Biochemist: What are the target and the starting design?

Structural biologist: The target is the bacterial plasmid stabilization protein ParE: MTAYGLSLAAEDDLRGIWRYTYDTWGAEQADKYFDQIEACCDAVGAGRARYKSFSALPDGVQIHRCERHYIVWLVGERPIIIAILHERMDFVQRLKDRF

The starting binder is a nanobody: QVQLQESGGGLVQSGGSLRLSCAASRNIFFFYDIGWYRQAPGNQRELVASINFFRDTNYVDSVKGRFTISRDIAENTVYLQMNSLNPEDTAVYYCKGTRYSGGKYVEYWGKGTQVTVSS

Predicted complex (target, then binder):
Amino acid sequence: MTAYGLSLAAEDDLRGIWRYTYDTWGAEQADKYFDQIEACCDAVGAGRARYKSFSALPDGVQIHRCERHYIVWLVGERPIIIAILHERMDFVQRLKDRF
Amino acid sequence: QVQLQESGGGLVQSGGSLRLSCAASRNIFFFYDIGWYRQAPGNQRELVASINFFRDTNYVDSVKGRFTISRDIAENTVYLQMNSLNPEDTAVYYCKGTRYSGGKYVEYWGKGTQVTVSS
Repeated sequence: MTAYGLSLAAEDDLRGIWRYTYDTWGAEQADKYFDQIEACCDAVGAGRARYKSFSALPDGVQIHRCERHYIVWLVGERPIIIAILHERMDFVQRLKDRF
Repeated sequence: QVQLQESGGGLVQSGGSLRLSCAASRNIFFFYDIGWYRQAPGNQRELVASINFFRDTNYVDSVKGRFTISRDIAENTVYLQMNSLNPEDTAVYYCKGTRYSGGKYVEYWGKGTQVTVSS
């Protein structure tokens, strides 16, 4: 049992990030970036990620900046990551369909 | 450090079923692929079934329709459901996972679990 869960939408976000990074900078950069994202996810699951809450987001949703992306999760004993969004995205708009 | 631990092997009658499990020490989502190989005495290891990062599955022809690979991200476990077993399925079954690291694919293997199918 891992310290955090991934929603299906978050899994798809990760696949998209890998493909984009691979197409833009190649396999080595894609794998390096994925190792960085995994470390951030581990920190979320361990309760060690610095986080914010926004009034525009529902109660129980927290975010953490990981490199060029934000990791978004549902608070709980075992956090569920529901999105991994590029830093330039409109979080409120992108999250409307994930609750 | 990546570790893979198989379980669920044993002795079963021909026509029976077993379910193998592979528990991983790292989130299985981040593996490029993960799956099952088997080795009977005197033979090379052969692919049985695998599932990749994009959910594509691959099976060796001799097990199609009888074996099903699946994964459970929440439990961080990969399963091999083996139905309609026959003595030719007797082998040590290994969990194998692949990660891309340092510019190359790195393979990780479990220690194996024995499956023995009696007539």

Numbering runs sequentially along each chain, without an antibody scheme. All structures and outcomes here are computed predictions, untested by experiment.

Biochemist: How does the nanobody sit?

Structural biologist: Mostly against ParE's helices. From CDR1, Phe29 and Phe30 lie on a patch around the target's Leu14. From CDR2, Phe53 contacts the target's Arg15, Trp18 and Phe34, and its backbone hydrogen-bonds to Arg15. The binder's Arg55 forms salt bridges with ParE's Glu11 and Asp12 but also lies near Arg15. The binder's Arg26 and Arg99 both pair with the target's Glu38, and its Tyr100 rests on the target's Asp31.

Biochemist: What does F30K do in CDR1?

Structural biologist: The predicted effect is strongly negative. The original ring lies against ParE's Leu14, Phe34 and Glu38, whereas the variant has no reliable placement on the target. Lysine might seem a partner for Glu38, but burying its charge beside leucine and phenylalanine is probably too costly.

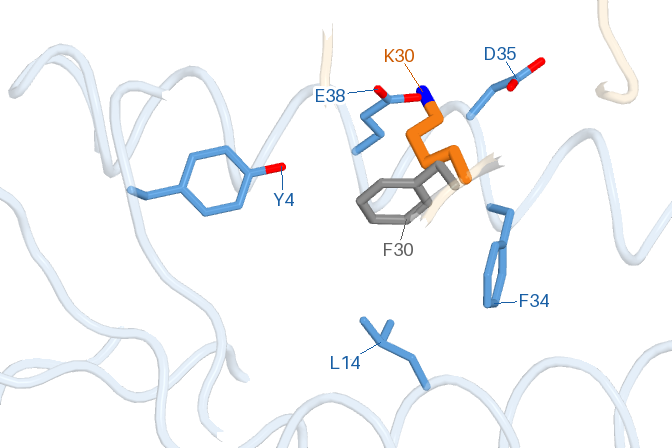
F30K laid onto the earlier design's pose, with the old side chain gray, the new one orange, and target residues including Leu14, Phe34 and Glu38 blue. Each close-up shows one of several predicted models, with close polar atoms joined by dashes; the discussion ignores those that don't recur across predictions.

Biochemist: And F54E, in CDR2?

Structural biologist: Predicted affinity decreases sharply. The binder's Phe54 packs against ParE's Arg15 and Arg19, and with glutamate no convincing complex emerges. Although the charges look complementary, arginine also offers a hydrocarbon stem and a flat face, so this position may depend on nonpolar packing.

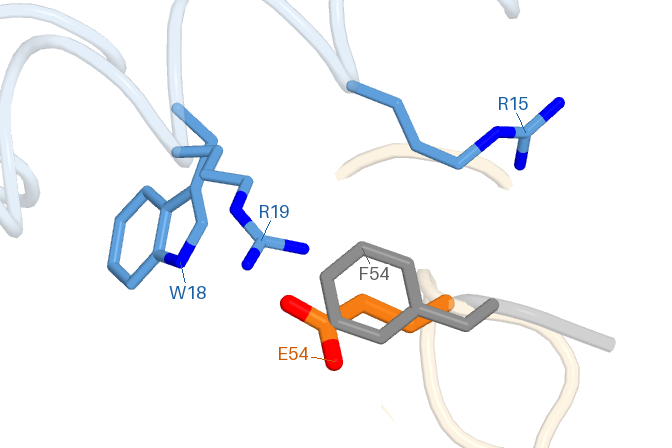
F54E beside the target's Arg15, Trp18 and Arg19.

Biochemist: What about F53W next door?

Structural biologist: Its predicted effect is also strongly negative, and the binding pose becomes uncertain. Tryptophan keeps the aromatic character, so I suspect its larger ring fits poorly among the target's Arg15, Trp18 and Phe34.

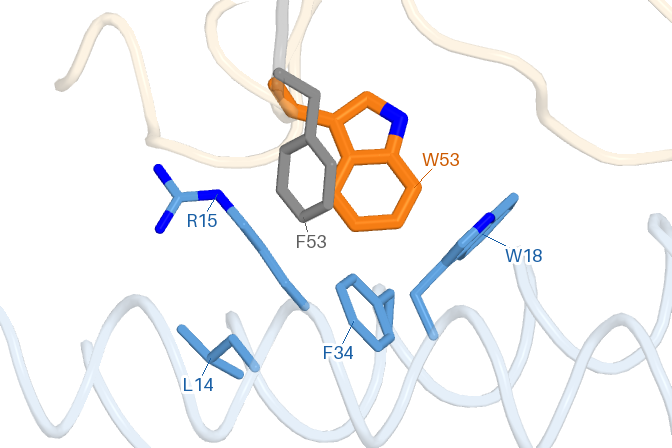
F53W with the target's Leu14, Arg15, Trp18 and Phe34.

Biochemist: How does Y100D fare in CDR3?

Structural biologist: There is a large decrease in predicted affinity. Tyrosine leans on ParE's Asp31, while the aspartate variant cannot be placed with confidence. Removing the ring and bringing a negative charge toward an acidic surface could both contribute.

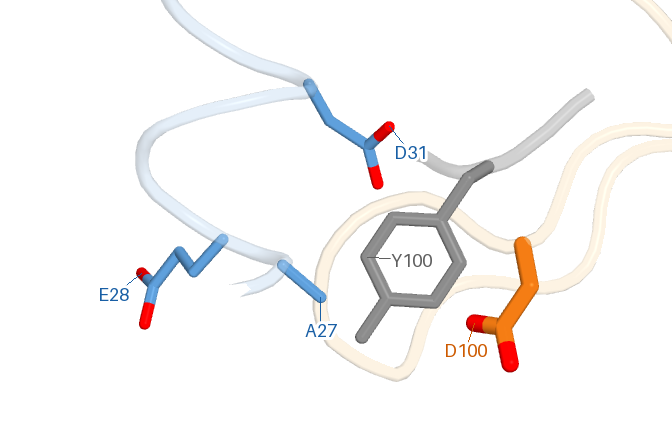
Y100D near the target's Ala27, Glu28 and Asp31.

Biochemist: Suppose F29D, F53L and R55H come together.

Structural biologist: The predicted effect is strongly negative, again without a trustworthy pose. The variant gives up the Phe29 ring on ParE's Leu6, Glu11, Leu14 and Arg15, along with the Phe53 ring and the arginine that forms salt bridges from position 55. Aspartate seems ill suited to those leucines, but the mutations cannot be separated here. The starting design remains the incumbent, the best so far.

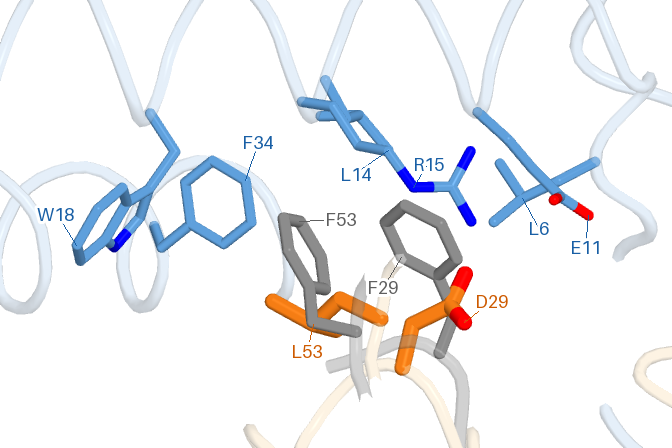
F53L and F29D laid onto the earlier design's pose, with target residues including Leu6, Leu14, Trp18 and Phe34.

Biochemist: What happens with F54M, R55D and R99K?

Structural biologist: Predicted affinity increases, and this variant becomes the incumbent. Position 55 gives up its salt bridges to ParE's Glu11 and Asp12 and forms one with Arg15, turning a repulsion into an attraction. Met54 still packs on Arg15, though not Arg19, and Lys99 keeps the bridge to the target's Glu38 while losing Asp35. Elsewhere, the binder's Tyr100 gains a hydrogen bond to ParE's Glu28, and its Asn27 leaves ParE's Thr2. The charge reversal is an appealing explanation, but the gain belongs to the set.

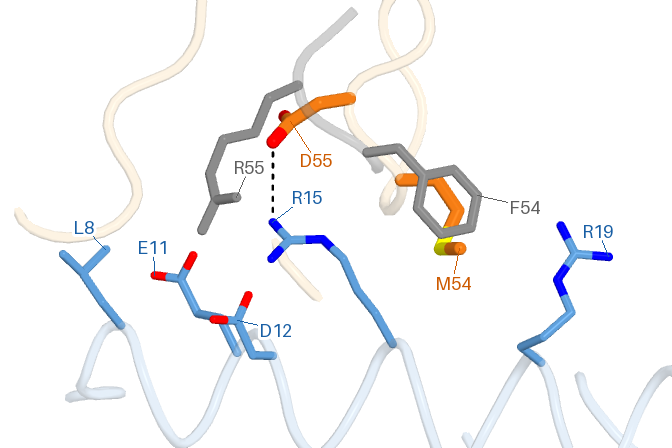
R55D and F54M with target residues including Glu11, Asp12, Arg15 and Arg19.

Biochemist: And adding Y32K in CDR1?

Structural biologist: The predicted effect is positive, so Lys32 joins the incumbent. The tyrosine only grazes ParE's Asp31, whereas lysine packs against it and forms a salt bridge. As this is a lone mutation, the gain can be assigned to it, most likely through that charge pairing.

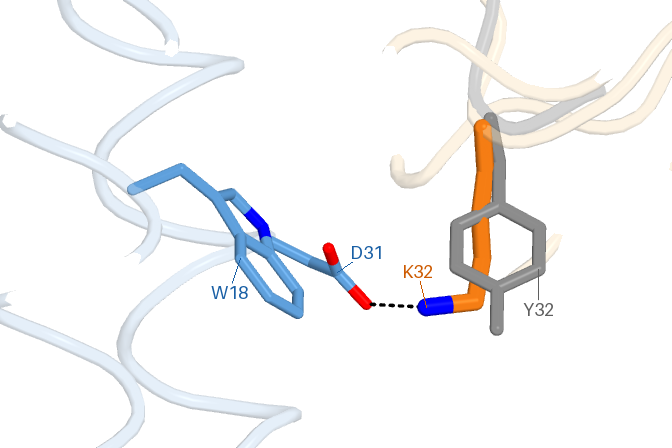
Y32K beside the target's Trp18 and Asp31.

Biochemist: What if K32Y, M54F and K99R restore those original residues?

Structural biologist: Predicted affinity decreases, and the incumbent stands. Phe54 adds contact with ParE's Arg19, and Arg99 still pairs with Glu38. However, Tyr32 touches the target's Asp31 without a salt bridge, and the binder's Phe30 loses contact with the target's Cys41. The missing bridge fits the previous result, though the other reversions may matter too.

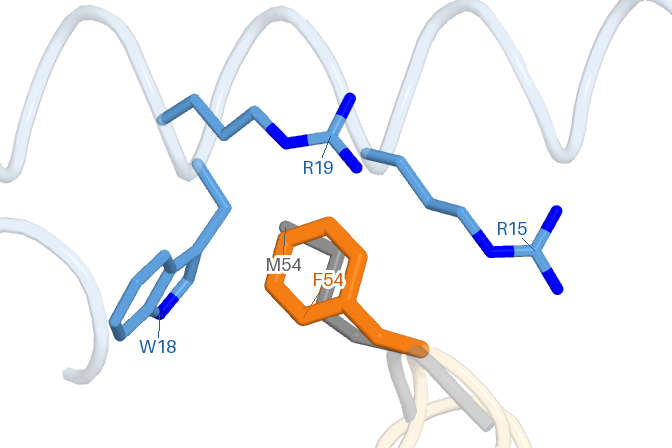
M54F with the target's Arg15, Trp18 and Arg19.

Biochemist: How about I34V, N52D and E107D, one in each CDR?

Structural biologist: Predicted affinity is essentially unchanged, and the mutations are not kept. None of these binder positions makes lasting contact with ParE before or after.

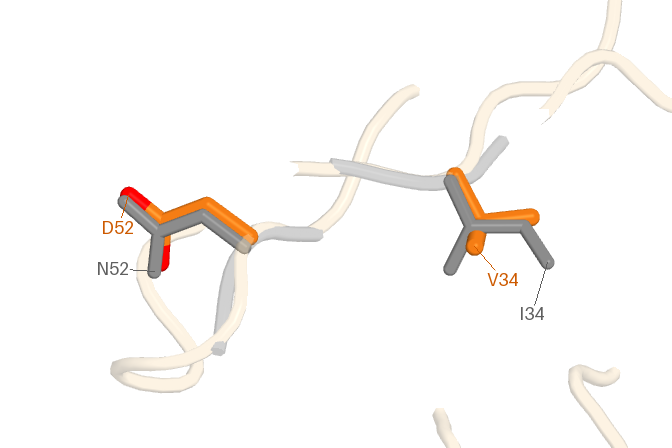
I34V and N52D, with no target residue close enough to be drawn.

Biochemist: Take F29L, F53L and Y100N together.

Structural biologist: The predicted effect is negative. Leu29 keeps ParE's Glu11 and Leu14 but no longer reaches Leu6, Arg15 or Phe34. Leu53 still lies on the target's Trp18 and Phe34, without the backbone hydrogen bond to Arg15. Asn100 hydrogen-bonds to the target's Asp31 but loses Glu28 and ParE's own Lys32. The binder's Lys32 also packs less on Asp31, while its Gly102 gains a backbone hydrogen bond to ParE's Asp35. Together, the smaller side chains seem to cover too little surface.

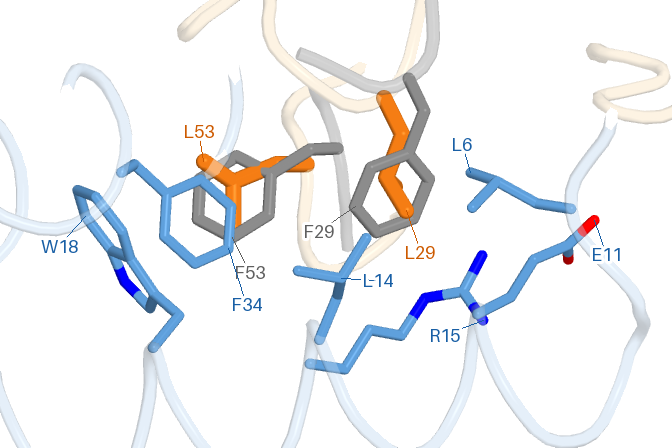
F29L and F53L with target residues including Leu6, Leu14, Arg15, Trp18 and Phe34.

Biochemist: What does I34V do by itself?

Structural biologist: The predicted effect is neutral. Neither side chain engages ParE steadily, and the nanobody appears to tolerate one carbon fewer here. The incumbent keeps isoleucine.

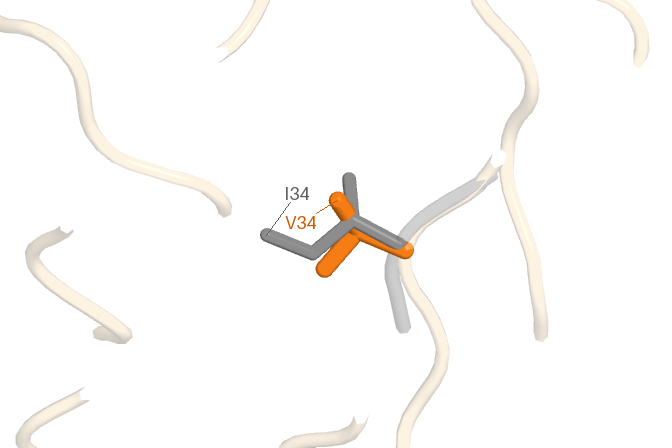
I34V, with no target residue near enough to show.

Biochemist: And N27G, F29Q and Y105I?

Structural biologist: Predicted affinity decreases steeply. Gly27 loses the asparagine's contact with ParE's Tyr4, and Gln29 retains only Leu6 from the ring's broad footprint. In CDR3, the incumbent's Tyr105 hydrogen-bonds to the target's Asp31, which isoleucine merely brushes. The hydrogen bonds from the binder's Phe53 and Tyr100 vanish too, suggesting that the whole interface loosens, although no single mutation can be blamed.

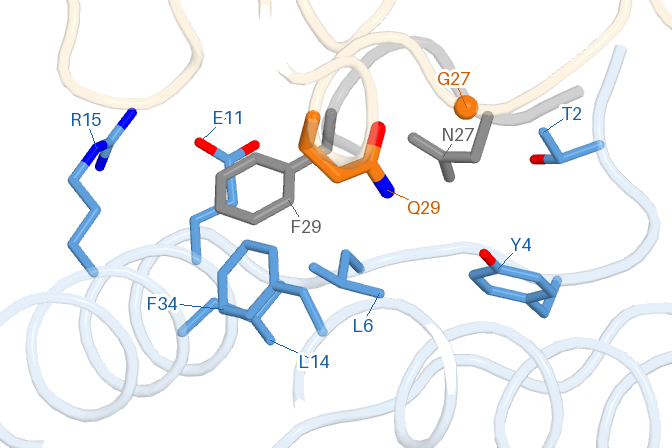
F29Q and N27G with target residues including Thr2, Tyr4, Leu6, Leu14 and Phe34.

Biochemist: What comes of D33T, D55G and T98R?

Structural biologist: Predicted affinity stays about level, so the incumbent remains. Binder positions 33 and 98 have no stable target contact either way, but Gly55 gives up the salt bridge to ParE's Arg15. The binder's Gly102 gains a backbone hydrogen bond to the target's Asp35, and its Phe30 loses the target's Cys41. The Arg15 bridge therefore looks dispensable in this combination. Perhaps removing Arg55 matters more than installing aspartate, or perhaps the other changes compensate.

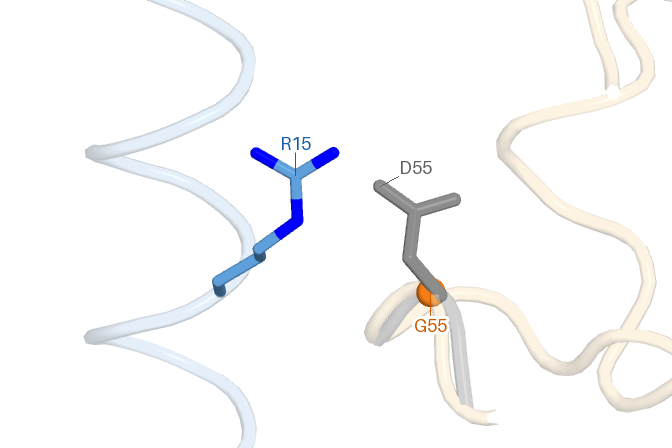
D55G beside the target's Arg15.

Biochemist: What about I28L in CDR1?

Structural biologist: It makes no appreciable difference to predicted affinity and is not carried forward. Although its neighbours touch ParE, position 28 makes no consistent contact with either side chain.

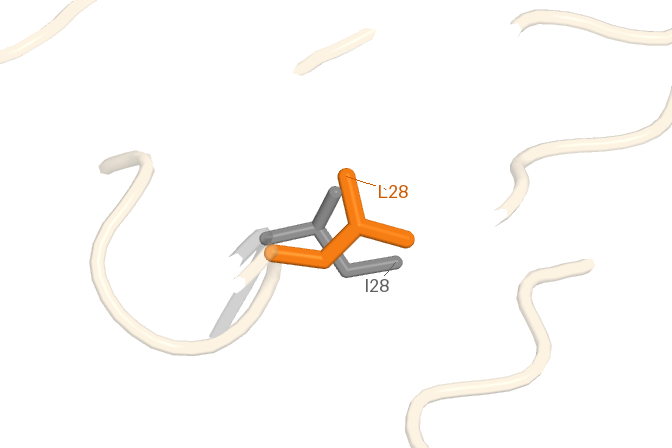
I28L, with no target residue within drawing range.

Biochemist: How do F53D, S101R and Y105R fare?

Structural biologist: Their predicted effect is strongly negative. Asp53 scarcely reaches ParE's Trp18, losing both Phe34 and the backbone bond to Arg15. The binder's Met54 and Asp55 lose Arg15 as well. Arg101 only skims the target's Asp35, as serine does, and Arg105 loses the tyrosine's hold on Asp31. A charge in the aromatic site is a plausible culprit, though it is not isolated, and the added arginines find no salt bridges despite the acids nearby.

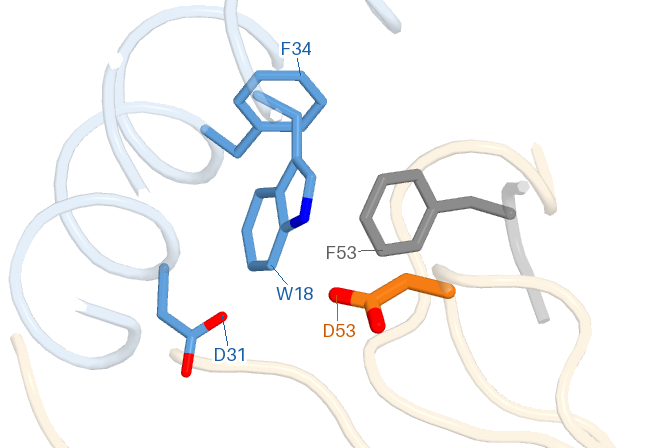
F53D with the target's Trp18, Asp31 and Phe34.

Biochemist: And E107D alone?

Structural biologist: The predicted effect is negligible, and glutamate stays. The mutation shortens a CDR3 side chain while preserving its charge, and neither form holds on to ParE.

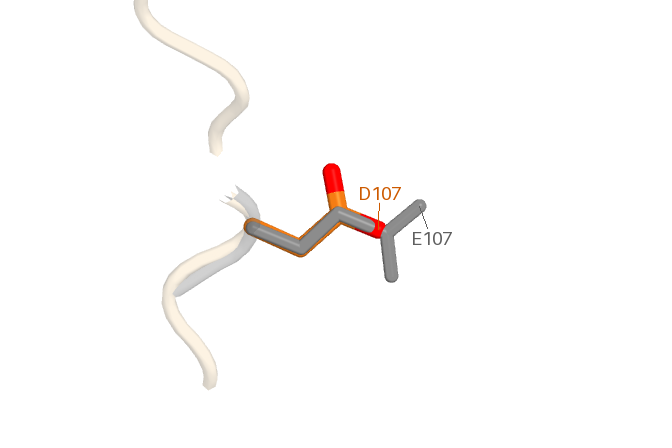
E107D, with no target residue close enough to appear.

Biochemist: What does F30W do?

Structural biologist: Predicted affinity is much the same, so phenylalanine stays. Tryptophan keeps the packing on ParE's Leu14, Phe34, Ile37, Glu38 and Cys41 and adds a hydrogen bond to Tyr4, while the binder's Asn27 loses its contact with that tyrosine. The changes may offset each other. Unlike position 53, this site appears to have room for the larger ring.

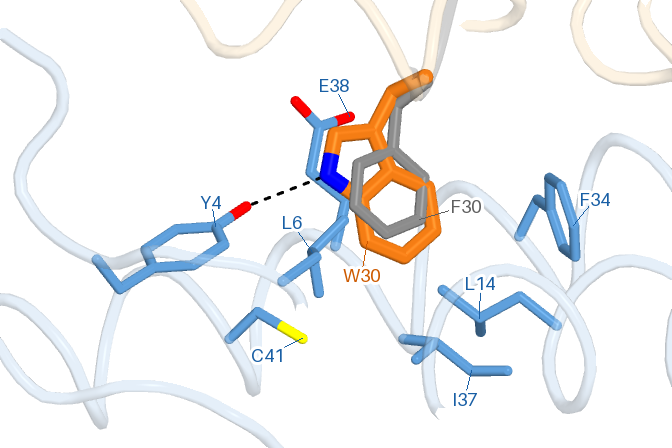
F30W with target residues including Tyr4, Leu14, Phe34, Ile37 and Cys41.

Biochemist: Which design comes out best overall?

Structural biologist: The one carrying Y32K, F54M, R55D and R99K. Its predicted affinity is far higher than the starting design's, and its interface is modelled with confidence.

Its sequence is: QVQLQESGGGLVQSGGSLRLSCAASRNIFFFKDIGWYRQAPGNQRELVASINFMDDTNYVDSVKGRFTISRDIAENTVYLQMNSLNPEDTAVYYCKGTKYSGGKYVEYWGKGTQVTVSS

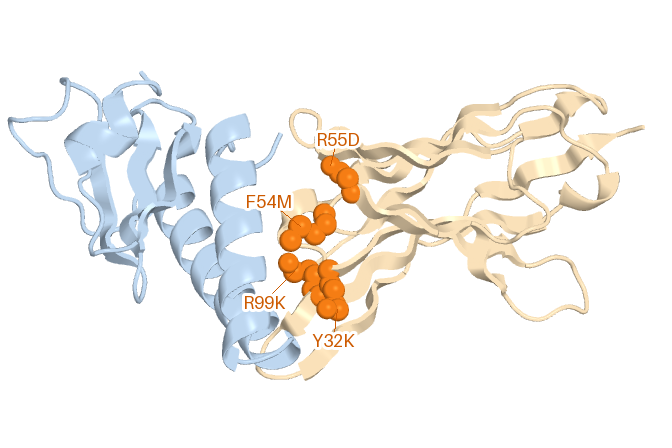
The whole final complex, with the target pale blue, the binder pale orange, and side chains that differ from the start as orange spheres.

Biochemist: So what does ParE want from a binder?

Structural biologist: The predictions favor an aromatic core at binder positions 29, 30 and 53, covering the target's Leu14, Trp18 and Phe34. Position 30 accepts phenylalanine or tryptophan, while position 53 does best with phenylalanine. The case for Phe29 rests on combined mutations. Position 54 suits a nonpolar side chain against ParE's Arg15, with aspartate, or possibly glycine, at 55.

Around that core, they favor well-placed partners for ParE's acids. The clearest is lysine at binder position 32, facing Asp31. Tyrosines at 100 and 105 hydrogen-bond to the target's Glu28 and Asp31, and the binder's Arg26 and Lys99 pair with Glu38.

They argue against charges in the core or in place of Phe54 or Tyr100, against enlarging Phe53, and against shrinking several rings at once. Conservative swaps away from the contact surface bring no predicted gain.